# Nanobody mutations at the interface with a Bilophila amino acid-binding protein

The target was an amino acid-binding protein from Bilophila, with the sequence: MSNDLITTVHDLVLESPIGAKAIAQAVGKPYSTLLREVNPYDTGAKLGAETLMHIMKTTGNVTPLEKMALEMGYRLEPAEGMGSTVRA

The starting nanobody had the sequence: QLQLVESGGGLVQAGGSMRLSCAASGSSSSNNWGWHRQAPGKQRELVAAILDDVTYYDDSVKGRFTISRDNTKNTVYLQMNSLKVEDTAVYYCARFEPGIGGGYYWGQGTQVTVSS

Here is the predicted structure of the unmutated complex.
């Protein structure tokens, strides 16, 4: 239970084919700062919600969002209409 | 299903230039592209990436390689200048679709060989 979400993000960042250095640059953080923020055992660094969102956007991997939704009793569905003009 | 097709590889003399292209067929739900390379006996490594409006280059290629994209053609490019023998590798373009677990798609690869 403890650190399960942060552990998911940690593994995502380190295992991404994009690489942790590129992710850090995209989210606007020093590489070492990103690594500390996603380290589930670092008691001095915290992963902020905006950084988490940037990581998911950068990598395309929304598994952390799914974990948050499931824990709250919800499930994700892909949003329709990205690039679509259905009603307009 | 997203499919990626690379082109532009081949043999080039050290100091020369080459431009790789990669076209995607399918949805454009992401603007994120990467170029990776794999030299014999080595792991595949990221060379350059476009991540929304941020570009990233590996230190070994900064100042020599330029990644660019043309969203109207769903295509990414890698301009490689001042090529060195150590740039010899199979070059792969990559793209991903957002999702649970992520969908990172690879092209088939194109050989780039730099002769001295």

All structures and binding effects described here were predicted by computation, and none was measured.

## The CDR3 and CDR2 surfaces

The first mutant carried I100V in CDR3 (numbering is sequential along each chain), where the isoleucine had rested against target E66. Predicted binding was essentially unchanged, and the starting design remained the incumbent. The valine touched target T63 as well as E66, so a slightly shorter branched side chain appeared to serve equally well.

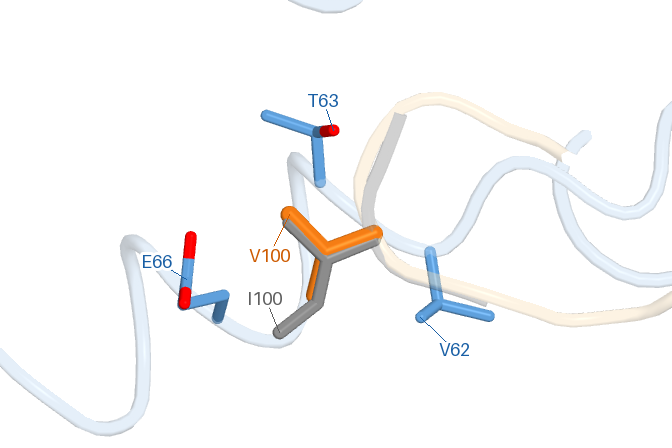
I100V beside target V62, T63 and E66, with the old side chain in gray, the new one in orange and target residues in blue. Dashes in these pictures mark polar contacts in a single prediction; some don't hold up in repeat predictions, and the text doesn't count them.

L51K/V54N altered CDR2, where L51 had lain against target I18, A22, A26 and T58, and V54 against target Q25 and A26. This mutant scored far below the incumbent and was discarded. No reliable binding arrangement emerged, leaving the new contacts unknown. Charged and polar groups probably suited this largely nonpolar patch poorly, although the effects of the two mutations could not be separated.

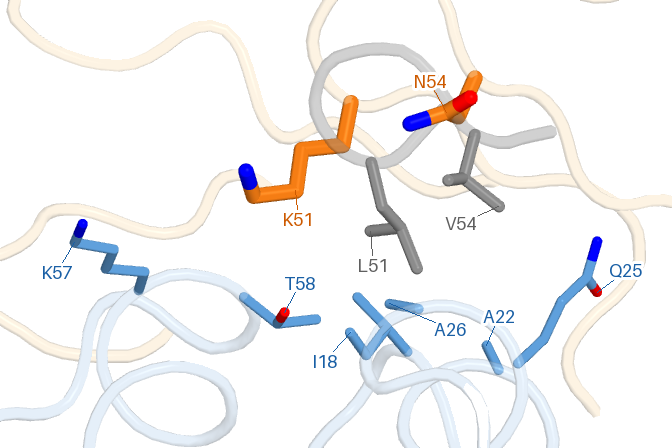
L51K/V54N with target I18, A22, Q25, A26 and T58.

In CDR3, P98S replaced a proline that had only grazed target G60. The mutant scored level with the incumbent and was not retained. Serine made marginal contact with target G60 and T85, suggesting that the proline ring was dispensable and that a small hydroxyl added little.

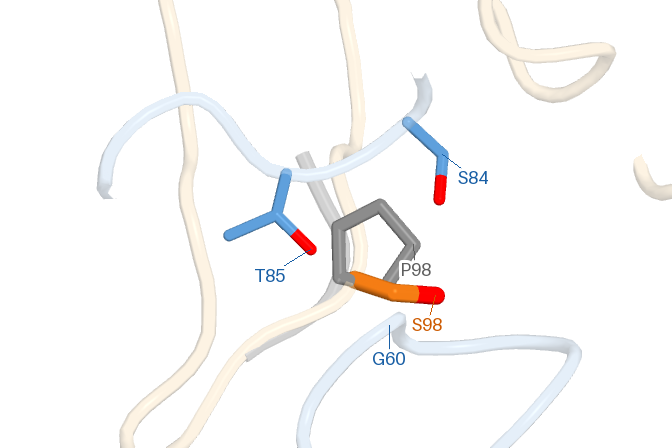
P98S near target G60, S84 and T85.

G102L placed a leucine where the binder's glycine had brushed target G60 and N61. Predicted binding hardly moved, so glycine stayed. The leucine settled against target P17, but any benefit from that nonpolar contact may have been offset by the cost of accommodating a side chain in the loop.

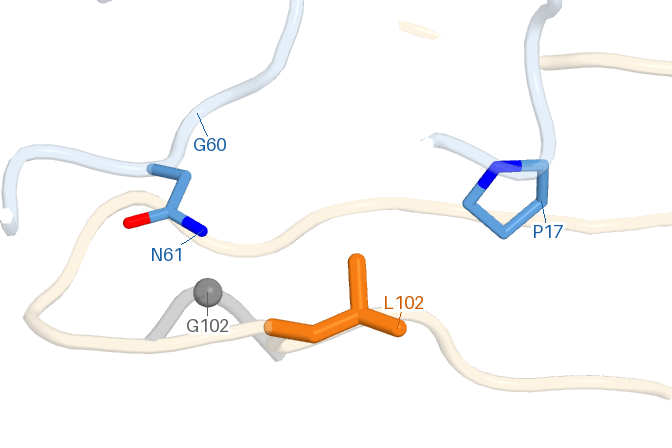
G102L alongside target P17, G60 and N61.

V54I/Y104F combined mutations at binder V54, which had contacted target Q25 and A26, and binder Y104, which had leaned on target P17 and I18. The pair scored about the same as the incumbent and was set aside. Both new residues kept the same partners, implying that neither the added carbon nor the missing hydroxyl mattered much, unless their effects cancelled.

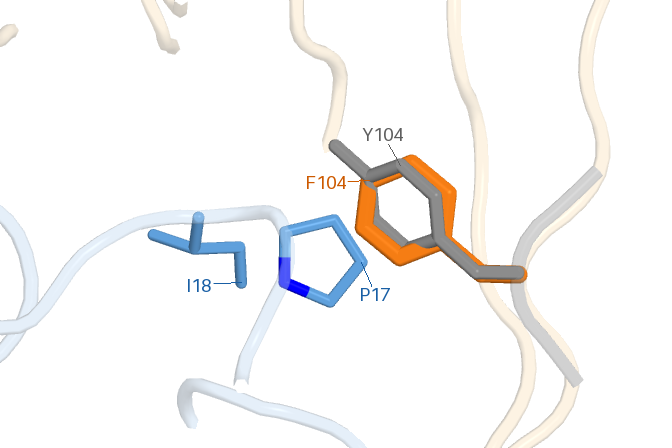
The Y104F mutation with target P17 and I18.

## The loops facing target K57 to E66

D52E lengthened a CDR2 aspartate that had made no consistent contact with the target. The mutation was predicted to strengthen binding, and this mutant became the incumbent. Glutamate lay against target K57. Its extra methylene probably supplied the necessary reach, and its negative charge may have complemented the lysine, although the modelled contact was one of packing and not a defined salt bridge.

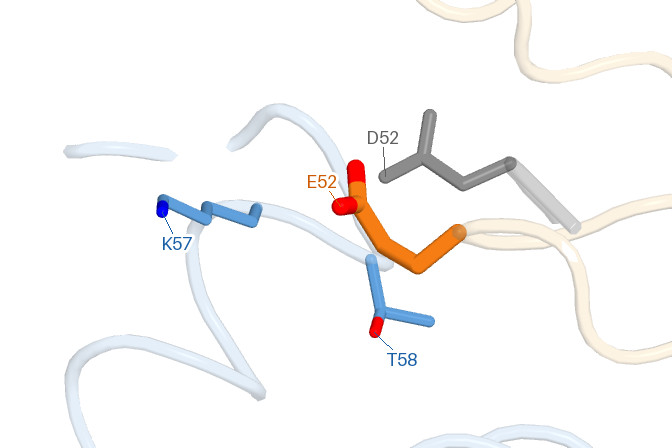
D52E next to target K57 and T58.

On the E52 background, I100F/G101T changed the isoleucine beside target E66 and the glycine whose backbone had hydrogen-bonded to target N61 and T63. Predicted binding was weaker, and neither mutation was kept. The phenylalanine lay against target L76 and P78, while the threonine held no stable contact. Hydrogen bonds from binder H36 to the target P17 backbone and between the backbones of binder G99 and target V62 also disappeared. The added bulk had probably displaced the loop, though either mutation could have been responsible.

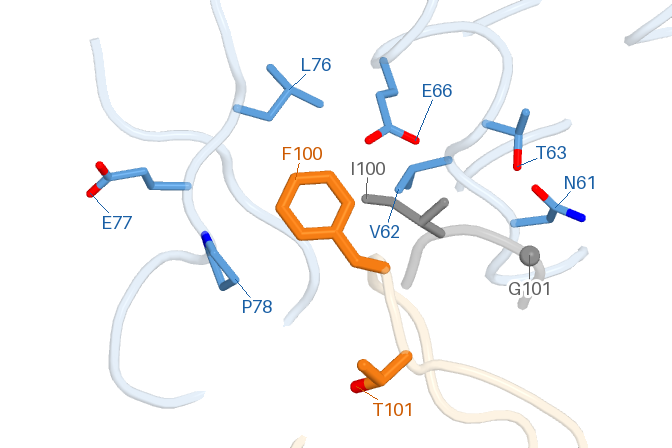
I100F/G101T among target N61, V62, T63, E66, L76 and P78.

P98R/Y104T replaced the CDR3 proline at the fringe of target G60 and the tyrosine that, in this incumbent, rested on target P17. The mutant scored above the incumbent and took its place. Arginine made fuller contact with target G60, and threonine preserved the contact with target P17. The long aliphatic stem of arginine may have covered the exposed target backbone better, but this comparison could not assign the gain to either mutation.

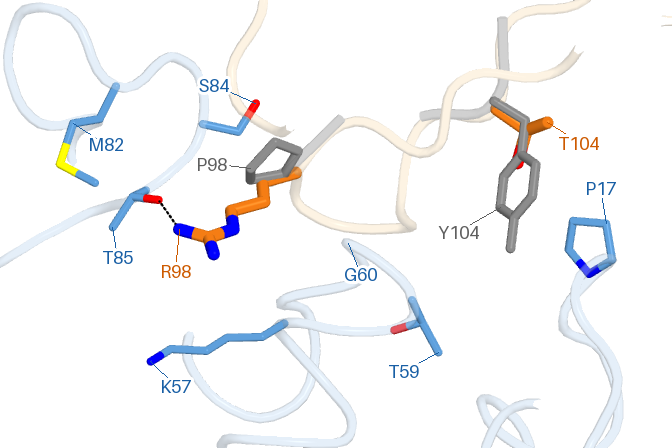
P98R/Y104T with target P17, K57, G60, M82 and neighbouring residues.

R98G then removed the side chain that had been lying on target G60. Predicted binding was much weaker, so arginine was retained. Glycine scarcely reached target G60, and a new contact between binder F96 and target P17 did not compensate. Lost packing and a more flexible CDR3 backbone were both plausible contributors.

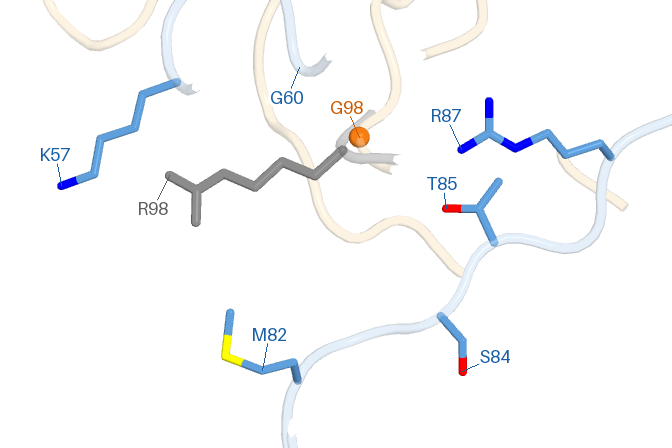
R98G near target K57, G60, M82, S84, T85 and R87.

## The helix at target Q25 and the loop at target G60

Y56W enlarged a CDR2 aromatic residue that had spanned target K21, A22 and Q25. The mutant scored on a par with the incumbent, which stayed in place. Tryptophan kept the contacts with target A22 and Q25 but not K21, so the larger ring apparently found no further useful surface on this helix.

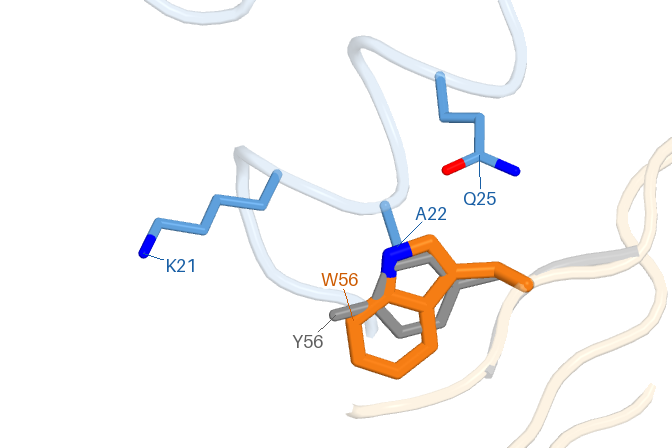
Y56W against target K21, A22 and Q25.

With R98L, the binder arginine on target G60 gave way to an uncharged side chain. Predicted binding was similar, and arginine was again carried forward. Leucine also rested on target G60, which suggested that aliphatic bulk mattered more here than positive charge.

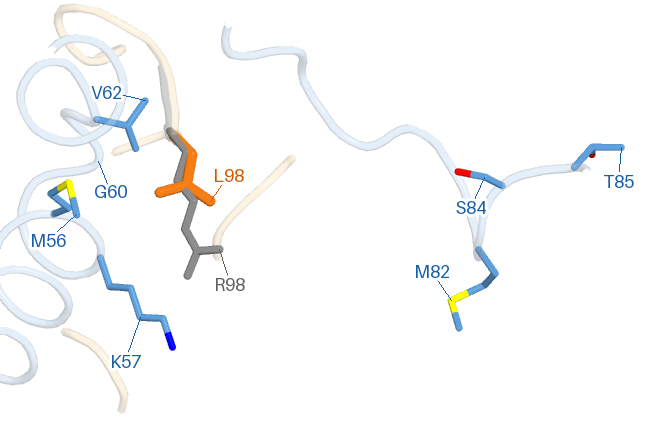
R98L with target M56, K57, G60, V62 and M82.

T55S removed a methyl group from a CDR2 residue whose backbone had hydrogen-bonded to target Q25. The mutation was predicted to leave binding much as it was and was not adopted. Serine made the same bond, as might be expected of an interaction that used the main chain.

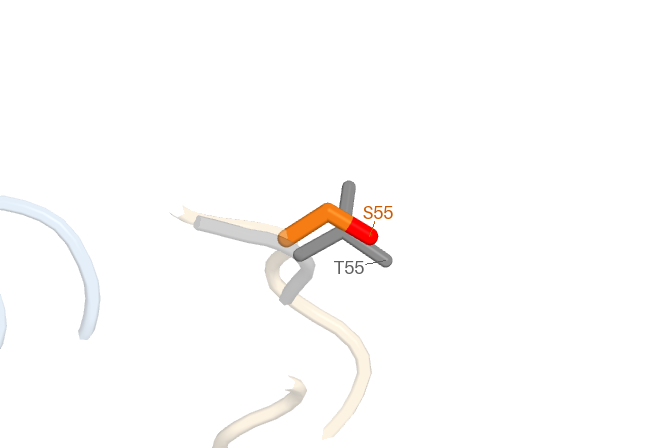
T55S on the binder, with no target residue near enough to be drawn.

## CDR1 and the neighbouring loops

In CDR1, S29N replaced a serine that had made only glancing contact with target M82. Predicted binding was stronger, and the mutant became the incumbent. The asparagine itself merely skimmed target M82 and G83, but backbone hydrogen bonds appeared between binder G26 and target V86 and between binder S28 and target S84. Binder S28 also came to rest against target V86. The effect therefore seemed indirect, with asparagine perhaps favouring a CDR1 shape able to pair with the target's C-terminal segment.

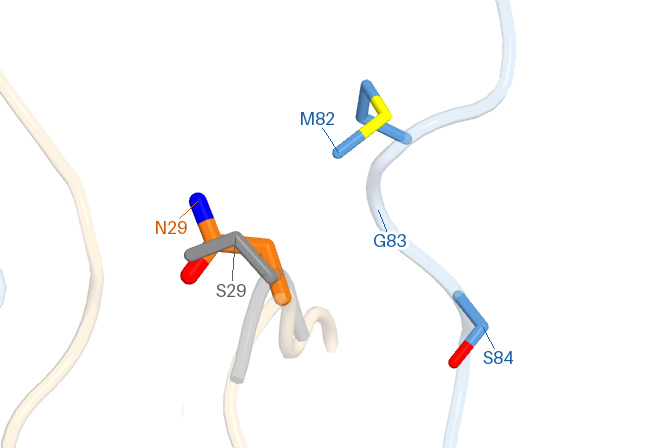
S29N beside target M82, G83 and S84.

T55L/R98Y changed the threonine bonded through its backbone to target Q25 and the arginine that, in this incumbent, lightly touched target M82 and G60. The pair was predicted to weaken binding greatly and was dropped. Leucine kept the backbone bond, and tyrosine lay against target K57 and G60, so the contacts did not explain the loss. Nor could it be traced to one mutation.

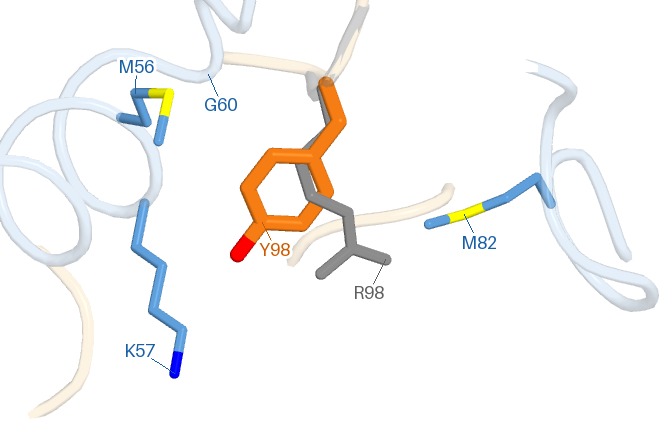
The R98Y mutation with target M56, K57, G60 and M82.

G101D added an acidic side chain at the CDR3 position whose backbone had bonded to target N61 and T63. It scored below the incumbent, and glycine was kept. Aspartate preserved those bonds and added one to target T63, yet target V86 lost its backbone bond with binder G26 and its packing with binder S28 and N74. A side chain here may have shifted the binder enough to trade distant contacts for a local one.

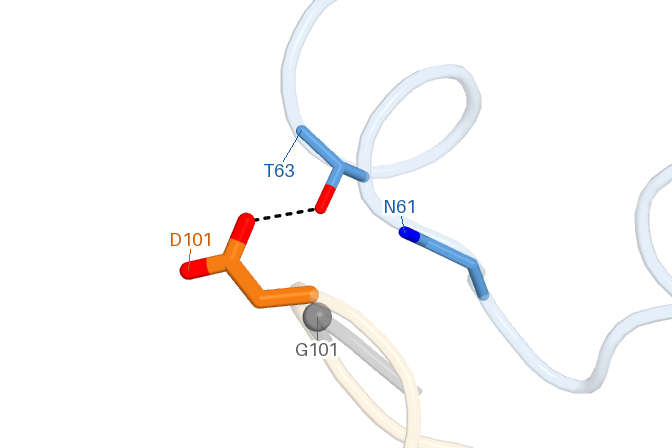
G101D next to target N61 and T63.

N29V exchanged the CDR1 asparagine at the edge of target M82 and G83 for a branched, nonpolar residue. Predicted binding was weaker, leaving the incumbent unchanged. Valine only brushed target M82, and the contacts that binder G26 and S28 had gained with target S84 and V86 were lost. This reversal supported a role for asparagine in shaping the loop, since it adopts backbone angles that valine disfavours.

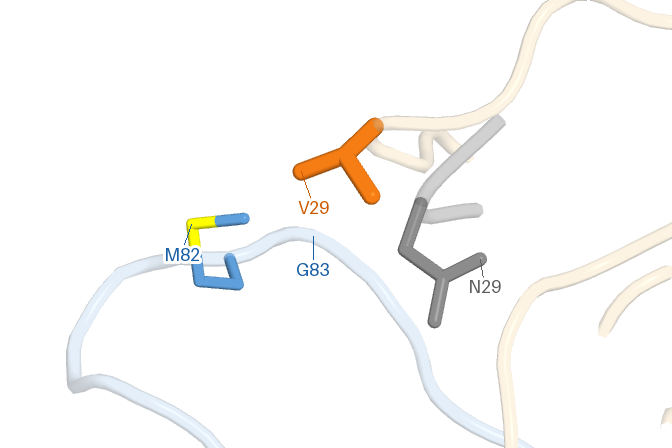
N29V near target M82 and G83.

G99S introduced a small side chain where the CDR3 backbone had hydrogen-bonded to the backbones of target G60 and V62. The mutant scored close to the incumbent and did not replace it. Serine maintained the same bonds, so there appeared to be room for its side chain but no advantage in it.

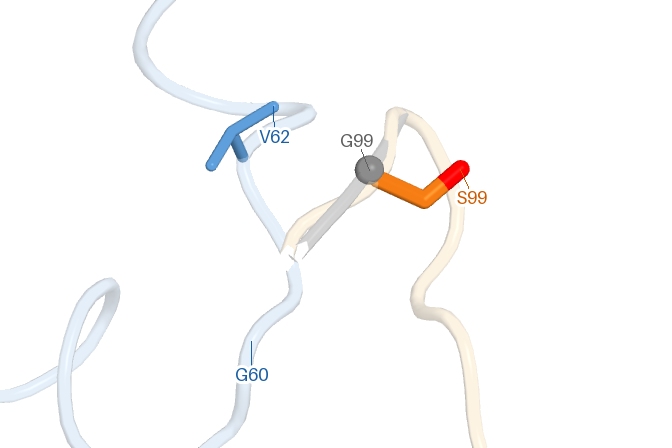
G99S alongside target G60 and V62.

## The interface as a whole

The best design carried S29N/D52E/P98R/Y104T, scored far above the starting nanobody and had a confidently predicted interface. Its sequence was: QLQLVESGGGLVQAGGSMRLSCAASGSSNSNNWGWHRQAPGKQRELVAAILEDVTYYDDSVKGRFTISRDNTKNTVYLQMNSLKVEDTAVYYCARFERGIGGGTYWGQGTQVTVSS

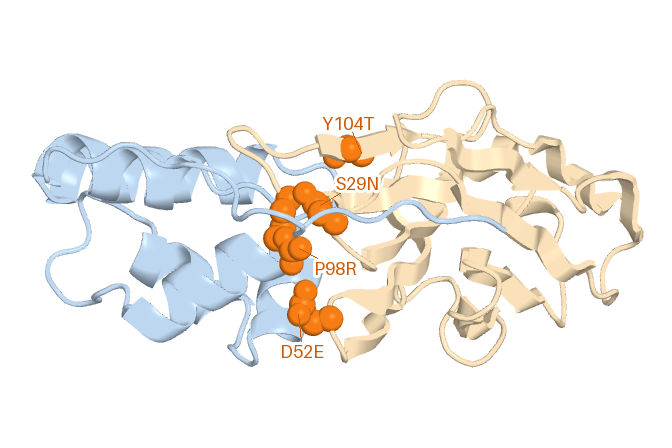
The final complex, with the target in pale blue, the binder in pale orange and side chains that differ from the start as orange spheres.

The predictions favoured a binder that covered target P17, I18 and the adjoining helix with largely nonpolar side chains. Binder L46, L51 and F96 met target I18, binder T104 and W106 met target P17, and binder L51, V54 and Y56 lined the helix. Aliphatic residues suited binder positions 51 and 54, and either aromatic residue tested suited position 56, whereas position 104 did not require a ring. Nearby, the preferred binder residues were glutamate at 52 to reach target K57, arginine or leucine at 98 beside target G60, and isoleucine or valine at 100 against target E66.

Much of the remaining modelled interface involved main-chain hydrogen bonds. Binder N32 and H36 bonded to the target backbone, while binder positions 55, 99 and 101 used their own, with serine tolerated at 55 and 99 and glycine preferred at 101. Asparagine was favoured at binder position 29, apparently supporting an arrangement in which binder A24, G26, S28 and N74 held the target segment from S84 to A88.

The predictions disfavoured glycine at binder position 98, valine at 29 and aspartate at 101, along with the combinations L51K/V54N, I100F/G101T and T55L/R98Y. Overall, they favoured keeping the nonpolar patch covered and the CDR1 and CDR3 backbones paired with the target, and they did not reward a new local contact that came at the expense of that pairing.